The surface addressed here, on a 2Fe-2S iron-sulfur cluster binding domain-containing protein from a Spirochaetales bacterium, mixes exposed hydrocarbon with backbone polar groups and basic side chains. A binder must cover the oily parts while compensating the polar groups it takes out of water. All structures and binding effects below are computed and may be mistaken.

Target sequence: MIITLDLNGKEETLDIDPSLRLIHLLRNTFGLLGTKEGCLHGHCGYCLVFLNDQLVLSCLTPAFSTHRGKVVTIEGFRGTPEYYDIEKGFLEVQYTPCGFCASARVLLTHAILQETLHPTEQMIRKRFTAILCRCTDPSRLVAGVQRAAAIRRHRQHAV

Starting sequence of the 89-residue minibinder: MSKLIILLKLQFKIEVKFKEMIEENDDEDEEEEDKIFKKFHKIFLKIQKLFLRGDSEESFEDVIEEIKDNPEIMKIFMEVLEEKEKKNN

Predicted starting complex, target first:
């Protein structure tokens, strides 16, 4: 099956097996290892990426569904002003997610901040139930997301 | 977590249907193939939203609302629900 996609701002065309999962396309075909494997059944959330500006579980996403679409992984998000807002926010509250969930937590934070720059503690806690990792202090996660929101508000107003 | 299992089964059956529709497209009607991709992609993104809401509710109102305009997908959903009922007996 021939597909075309915009992967992290670059057009890619390839022949894939119709049963190929997006996580394995990203990791094995493109070497984009920032998207982590976990449960592979939608429970842990480690595999989050953006498809057409919507957050998806790449382990549950068939690679063919990316045809004529846009995929953004943590590698493509890194270096953007939006990534910086989140990185700085997490740093300032001393929130350091583990290597397995870090990419997913950054991308989910961005998805939240695209919905609102004033996320409540309740909203943050509810949304982050999608990522199951024991490494995280929930109070620091909430503080980190809210700090990232404040940084993004200031950056957008300064423009 | 029976809603998550139902969503996984629904997605798998829809993927099988999509593969069948692509295989039955008698070679290289690219316009028809594009219509099949767009239809599947739209449904698939809506199902992904349901996985990511963090809801543990047993209600399927949001699933039904997303698929009600597609009789083929609604039929598949009802088949998945019937399979669950048989296993719970």
């Amino acid at each position: 099956m021939i597909i075309t996609l915009d992967l992290n701002g670059k057009e890619e065309t390839l022949d894939i097996d119709p049963s190929l999962r997006l996580i394995h396309l990203l990791r094995n075909t493109f070497g984009l290892l920032g998207t982590k494997e976990g449960c592979l059944h939608g429970h842990c959330g480690y595999c989050l990426v953006f498809l057409n500006d919507q957050l998806v579980l790449s382990c549950l996403t068939p690679a063919f569904s990316t045809h004529r679409g846009k995929v953004v992984t943590i590698e493509g998000f890194r270096g953007t002003p939006e990534y910086y807002d989140i990185e700085k926010g997490f740093l300032e509250v001393q929130y350091t997610p583990c290597g397995f969930c870090a990419s997913a937590r950054v991308l989910l934070t961005h998805a939240i901040l695209q919905e609102t720059l004033h996320p409540t503690e309740q909203m943050i806690r509810k949304r982050f139930t999608a990522i199951l990792c024991r490494c995280t202090d929930p109070s620091r996660l909430v503080a980190g997301v809210q700090r990232a929101a404040a940084i993004r508000r200031h950056r957008q107003h300064a423009v | 977590m029976s809603k998550l299992i139902i969503l996984l089964k629904l997605q798998f059956k829809i993927e099988v249907k999509f593969k069948e529709m692509i295989e039955e497209n008698d070679d290289e009607d690219e316009e028809e193939e594009d219509k099949i991709f767009k239809k599947f992609h739209k449904i698939f993104l809506k199902i992904q939203k349901l996985f990511l809401r963090g809801d543990s509710e047993e209600s399927f109102e949001d699933v039904i609302e997303e698929i009600k305009d597609n009789p083929e997908i609604m039929k598949i959903f009802m088949e998945v629900l019937e399979e669950k009922e048989k296993k719970n007996n």

The binder presents two helices to the target. Each mutant is compared with the parent sequence, meaning the best design up to that point.

With His41Arg, in the second helix, computed binding goes up sharply. The histidine lies against target Leu51 and hydrogen bonds to target Asn52. Arginine retains the Leu51 contact and bonds instead to the backbone of target Ser65 and His67. Its long chain and guanidinium donors probably suit a spot where backbone carbonyls lie beyond a hydrophobic residue. Binder Lys19 also gains a hydrogen bond to target Ser19. The edit enters the parent sequence.

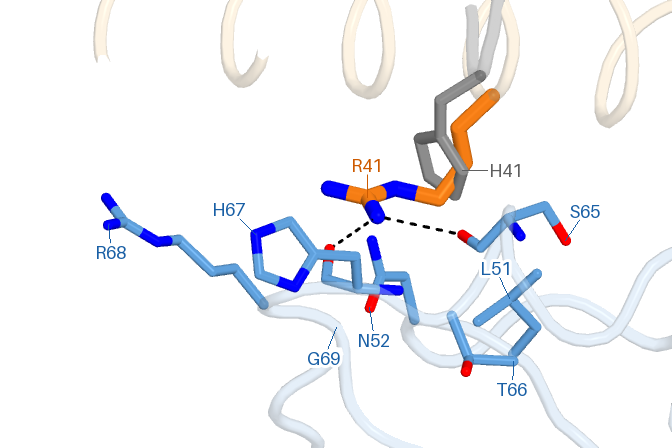
His41Arg near target Leu51, Asn52, Ser65 and His67, with the old side chain gray, the new one orange and target residues blue. These views use one predicted model apiece and draw its polar contacts as dashes; some don't hold up in repeat predictions, and the text doesn't count them.

The mutant pairing Ile22Tyr in the first helix with Leu45Gln in the second is expected to be a much weaker binder. Position 22 moves from target Phe64 to Met1. Leu45 rests on target Leu51 and Gln54 and hydrogen bonds to the latter through its backbone, whereas glutamine only grazes target Asn52 and Gln54. Binder Phe40 also loses its packing on target Pro62 and Phe64. Poorer hydrophobic cover is a plausible cause, but the edits cannot be separated, and neither is kept.

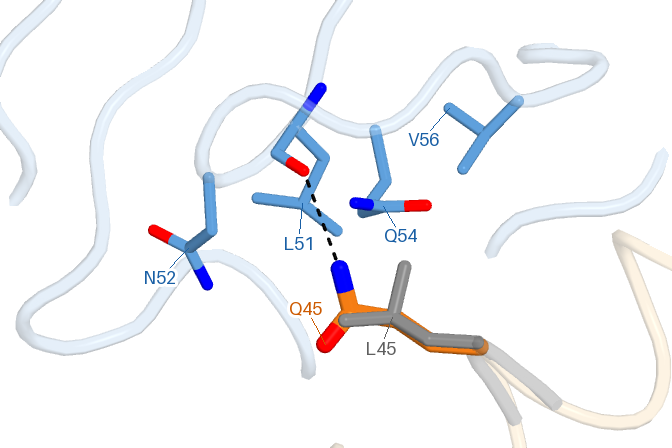
Leu45Gln with target Leu51, Asn52, Gln54 and Val56.

Combining Leu8Pro, in the first helix, with Leu45Arg sends computed binding far down. The original leucines cover target Leu60 and target Leu51 and Gln54, respectively, and the mutant cannot be placed reliably on the target. Proline lacks the amide hydrogen that a helix needs, while arginine brings charge to a hydrophobic contact. Either could be responsible, and both are dropped.

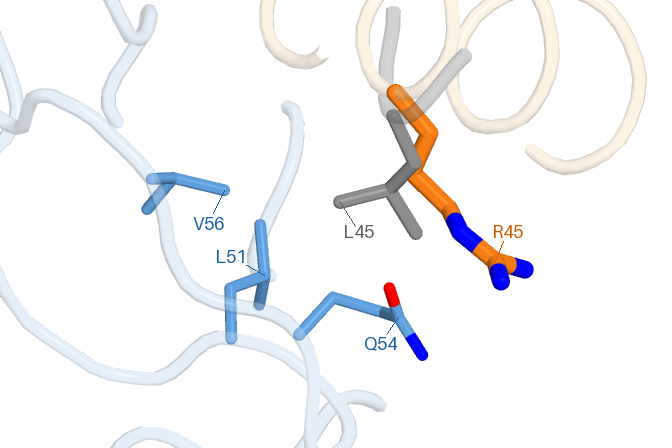
Leu45Arg beside target Leu51, Gln54 and Val56.

Leu8Phe together with Phe40Tyr, in the second helix, leaves computed binding essentially unchanged. Phenylalanine still covers target Leu60, and tyrosine touches the same target residues as Phe40: Pro62, Phe64 and Ser65. Both edits preserve a broad nonpolar surface, which may explain the tolerance. The parent sequence stays as it is.

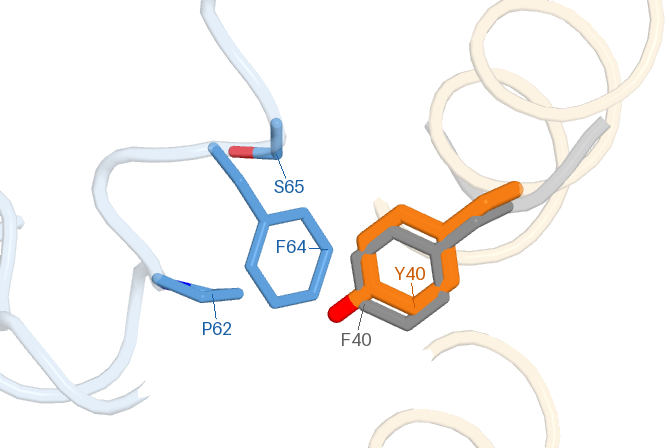
Phe40Tyr with target Pro62, Phe64 and Ser65.

Glu15His, in the first helix, gives what is expected to be a weaker binder. Histidine maintains the packing on target Pro62 and Phe64, but the glutamate's salt bridge to target Arg21 disappears, and binder Lys19 loses contact with Phe64. A mostly neutral ring is probably a poor substitute for a carboxylate beside this arginine, and glutamate is retained.

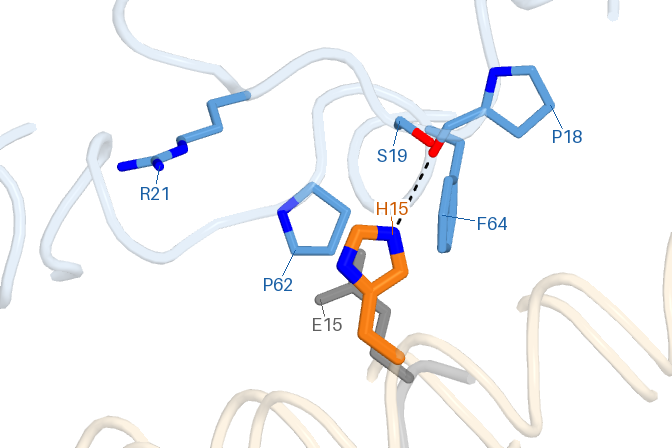
Glu15His among target Pro18, Ser19, Arg21, Pro62 and Phe64.

For Gln48Val, in the second helix, computed binding goes down steeply. Glutamine lies along target Val56 and hydrogen bonds to the backbone of target Leu57. The mutant yields no trustworthy model of the complex, so its contacts are unknown. Valine is shorter and has no side-chain amide, suggesting that reach and hydrogen bonding matter even among these hydrophobic neighbors. The edit is discarded.

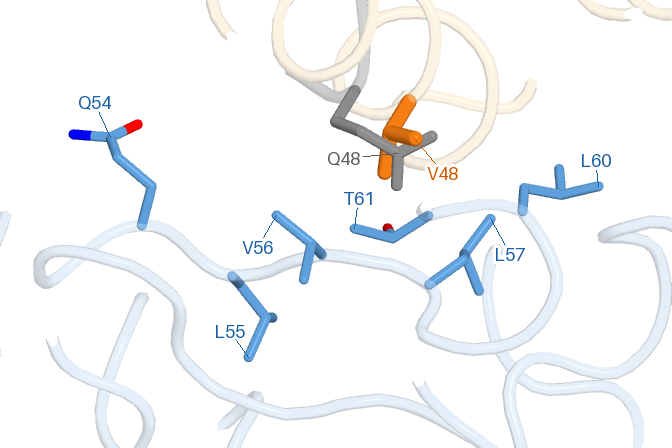
Gln48Val with target residues Gln54 to Leu57, Leu60 and Thr61.

The Phe37Ile mutant, edited in the second helix, is expected to be a stronger binder. Isoleucine keeps the ring's contacts with target Phe64 and His67 and gives up target Met1. One helical turn away, binder Asp34 gains a hydrogen bond to His67, although binder Lys19 loses its bond to target Ser19. The smaller side chain may let the helix settle more comfortably beside His67. This mutant becomes the parent sequence.

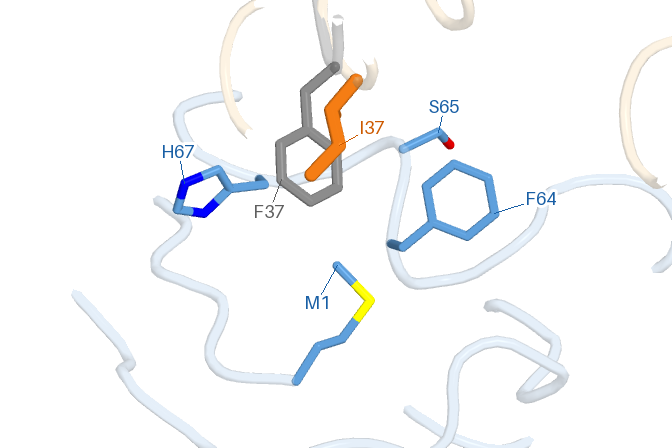
Phe37Ile near target Met1, Phe64, Ser65 and His67.

Leu52Phe, toward the end of the second helix, brings computed binding down substantially. Leucine sits among target Leu48, Leu55, Val56 and Leu57, and the ring exchanges Val56 for target Ala130. Distant contacts shift as well: binder Lys19 and Ile22 leave target Phe64 as Phe18 arrives there, and binder Phe40 leaves target Pro62. The extra bulk may nudge the whole binder out of position, so leucine stays.

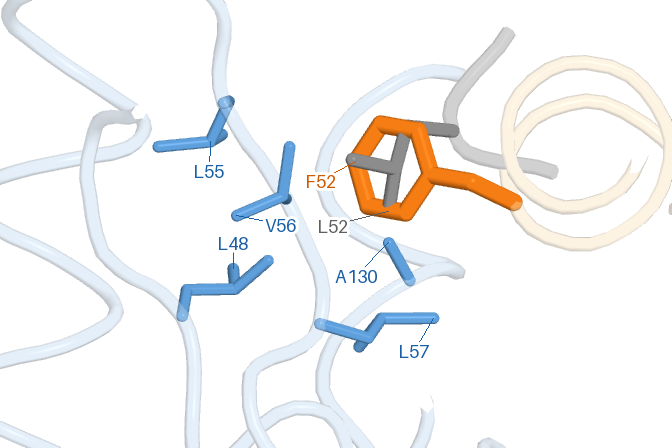
Leu52Phe among target Leu48, Leu55, Val56, Leu57 and Ala130.

When Glu33Gln and Arg53Ser are made at opposite ends of the second helix, computed binding goes up. Both positions are peripheral before and after, with 33 skimming the target's N-terminus and 53 skimming target Lys126 and Arg127. Binder Lys19 recovers its bond to target Ser19, and binder Ile37 adds packing on target Ser65. Removing a positive charge near basic residues might help, but the direct contacts explain little and neither edit is tested alone. Both join the parent sequence.

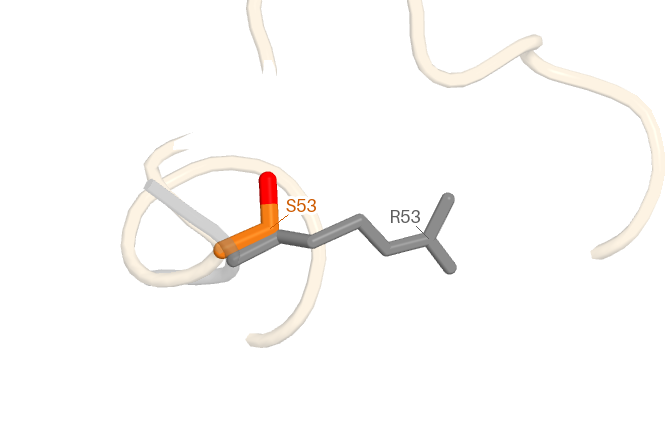
Arg53Ser, with no target residue close enough to be drawn.

Lys19Ala, in the first helix, is expected to make a far weaker binder. Lysine packs against target Pro18 and Phe64 and hydrogen bonds to target Ser19, at the price of lying near the positive target Arg21. Alanine escapes that repulsion and touches target Met1, Pro18 and Phe64, but cannot form the bond. Binder Phe12 gains contact with Arg21, while the salt bridge from binder Glu15 breaks. The long side chain seems to help hold this helix in position, and it is retained.

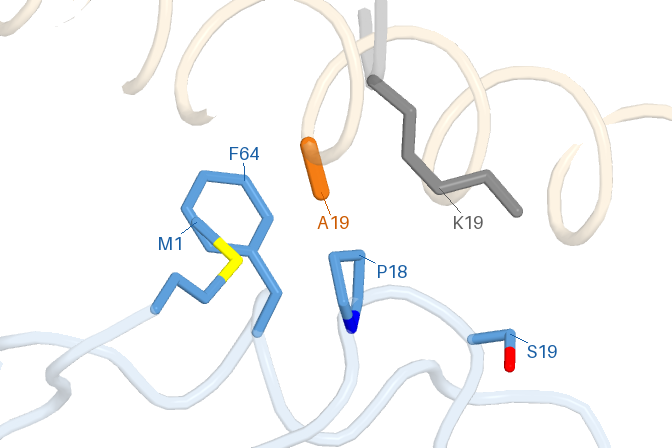
Lys19Ala with target Met1, Pro18, Ser19 and Phe64.

With Leu8Ala and Gln48Asn together, computed binding drops a long way. Alanine makes no lasting contact in place of leucine's packing on target Leu60. Asparagine preserves the Val56 contact and Leu57 backbone bond on the target and adds a bond to target Thr61. Meanwhile binder Glu15 loses target Phe64, and binder Lys19 loses target Pro18 and Ser19. The first helix appears to shift, though this mutant alone cannot apportion the cause. Neither edit is adopted.

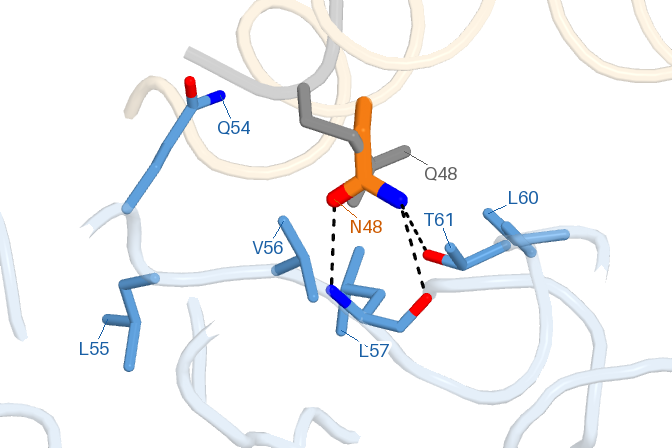
Gln48Asn beside target residues Gln54 to Leu57, Leu60 and Thr61.

The combination of Glu23Lys in the first helix and Phe44Asn in the second is expected to be a weaker binder. Position 23 has no persistent target contact with either charge. Phe44 spans target Val56, Leu60, Thr61 and Pro62, a patch that the small, polar asparagine only brushes. This lost cover is the likelier cause, and the parent sequence is unchanged.

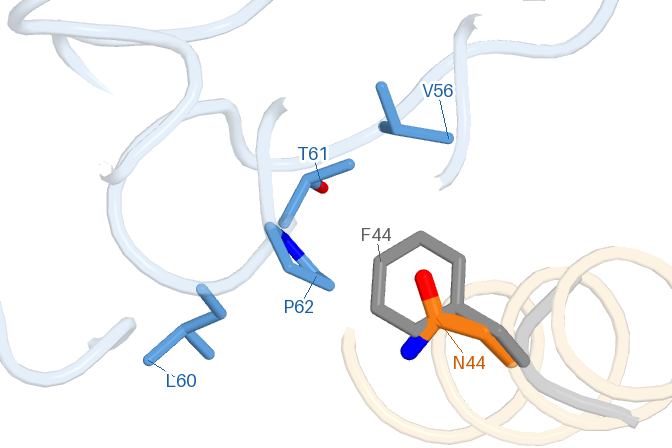
Phe44Asn with target Val56, Leu60, Thr61 and Pro62.

With Phe44Asn alone, computed binding also goes down, so this edit suffices for a loss. Asparagine makes only glancing contact with target Leu60 and Thr61, and binder Leu52 again loses target Val56. A salt bridge from binder Glu30 to target Arg68 and a hydrogen bond from binder Gln48 to Thr61 appear, but seemingly cannot make up for the ring. Phenylalanine is kept.

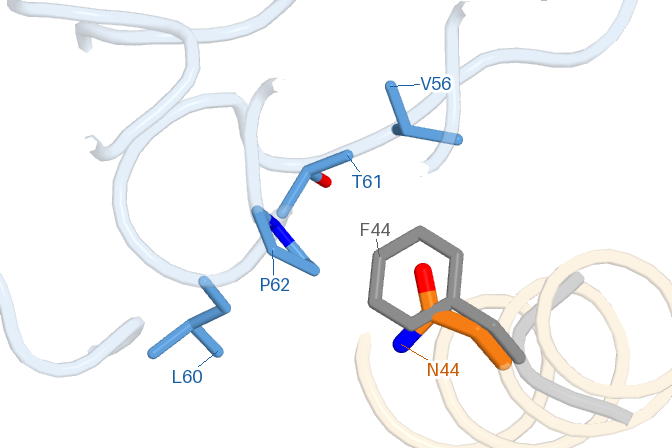
Phe44Asn as a single edit, near target Val56, Leu60, Thr61 and Pro62.

Phe18Tyr, in the first helix, leaves computed binding about level. In this parent sequence neither ring touches the target consistently, so the added hydroxyl presumably has nothing there to engage. The edit is not carried forward.

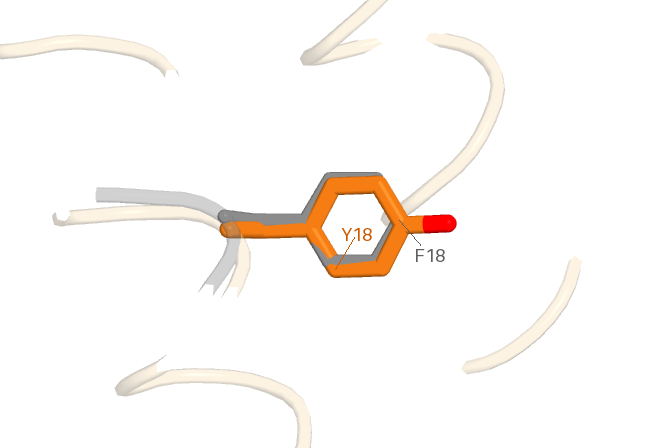
Phe18Tyr, with no target residue within drawing distance.

Gln48Asn by itself is expected to give a weaker binder. The shorter amide still touches target Val56 and bonds to the backbone of target Leu57, and now of Leu55 too. However, binder Leu52 loses Val56 and binder Glu15 loses target Phe64, perhaps because the binder must shift to bring the amide within reach. The decline is milder than with Leu8Ala present, suggesting that shortening Leu8 carries its own cost. Glutamine remains.

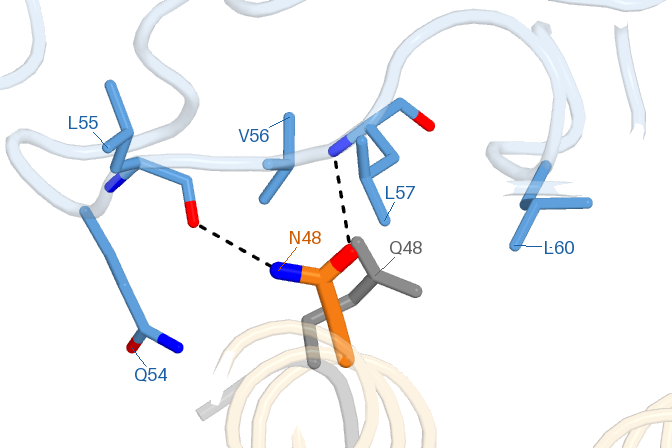
Gln48Asn with target residues Gln54 to Leu57 and Leu60.

Glu23Lys on its own has no appreciable effect on computed binding. Neither side chain stays in contact with the target, which supports attributing the earlier paired loss to Phe44Asn. The edit is not kept.

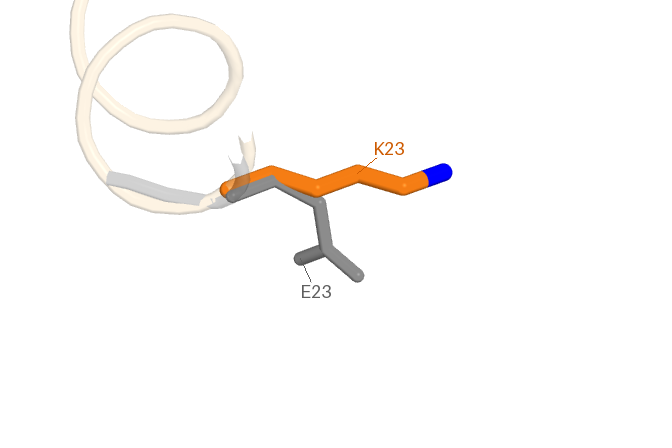
Glu23Lys, with no target residue near enough to appear.

The best design overall carries Glu33Gln, Phe37Ile, His41Arg and Arg53Ser. Its interface is modelled with confidence, and it is expected to be a much stronger binder than the starting design.

Final sequence: MSKLIILLKLQFKIEVKFKEMIEENDDEDEEEQDKIIKKFRKIFLKIQKLFLSGDSEESFEDVIEEIKDNPEIMKIFMEVLEEKEKKNN

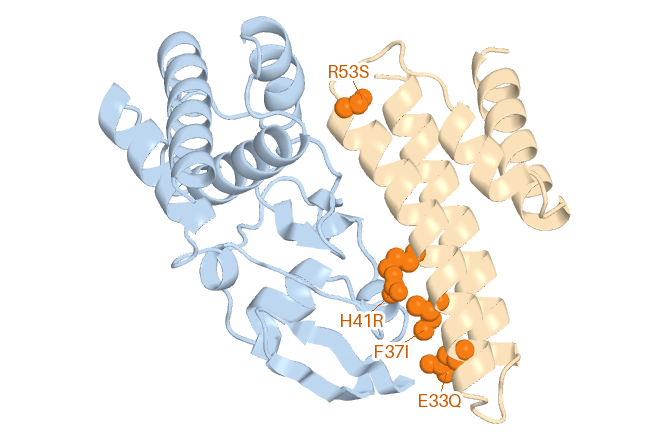
The whole final complex, with the target pale blue, the binder pale orange and side chains that differ from the start as orange spheres.

For this target, the predictions favor hydrophobic side chains of fitting size along the second helix: phenylalanine at binder position 44 over target Val56 to Pro62, leucine at 52 in the leucine-rich patch, and isoleucine at 37 beside target Phe64 and His67. Paired edits suggest, less firmly, keeping leucine at 45, an aromatic ring at 40 and a sizable hydrophobe at 8. Phe51 also covers target Leu57 and Leu60, and Gln11 bonds to the Leu60 backbone, but neither is varied.

Among polar residues, the predictions favor arginine at binder position 41 and glutamine at 48, both reaching target backbone, with Glu15 opposite target Arg21 and Lys19 beside target Pro18 and Ser19. Uncharged residues at 33 and 53 are favored as a pair, while 18 and 23 tolerate the edits tried. The changes to avoid are shortening 19 or 48, removing the acid at 15, making 44 small and polar, and enlarging 52 to a ring, even when the replacement offers new contacts.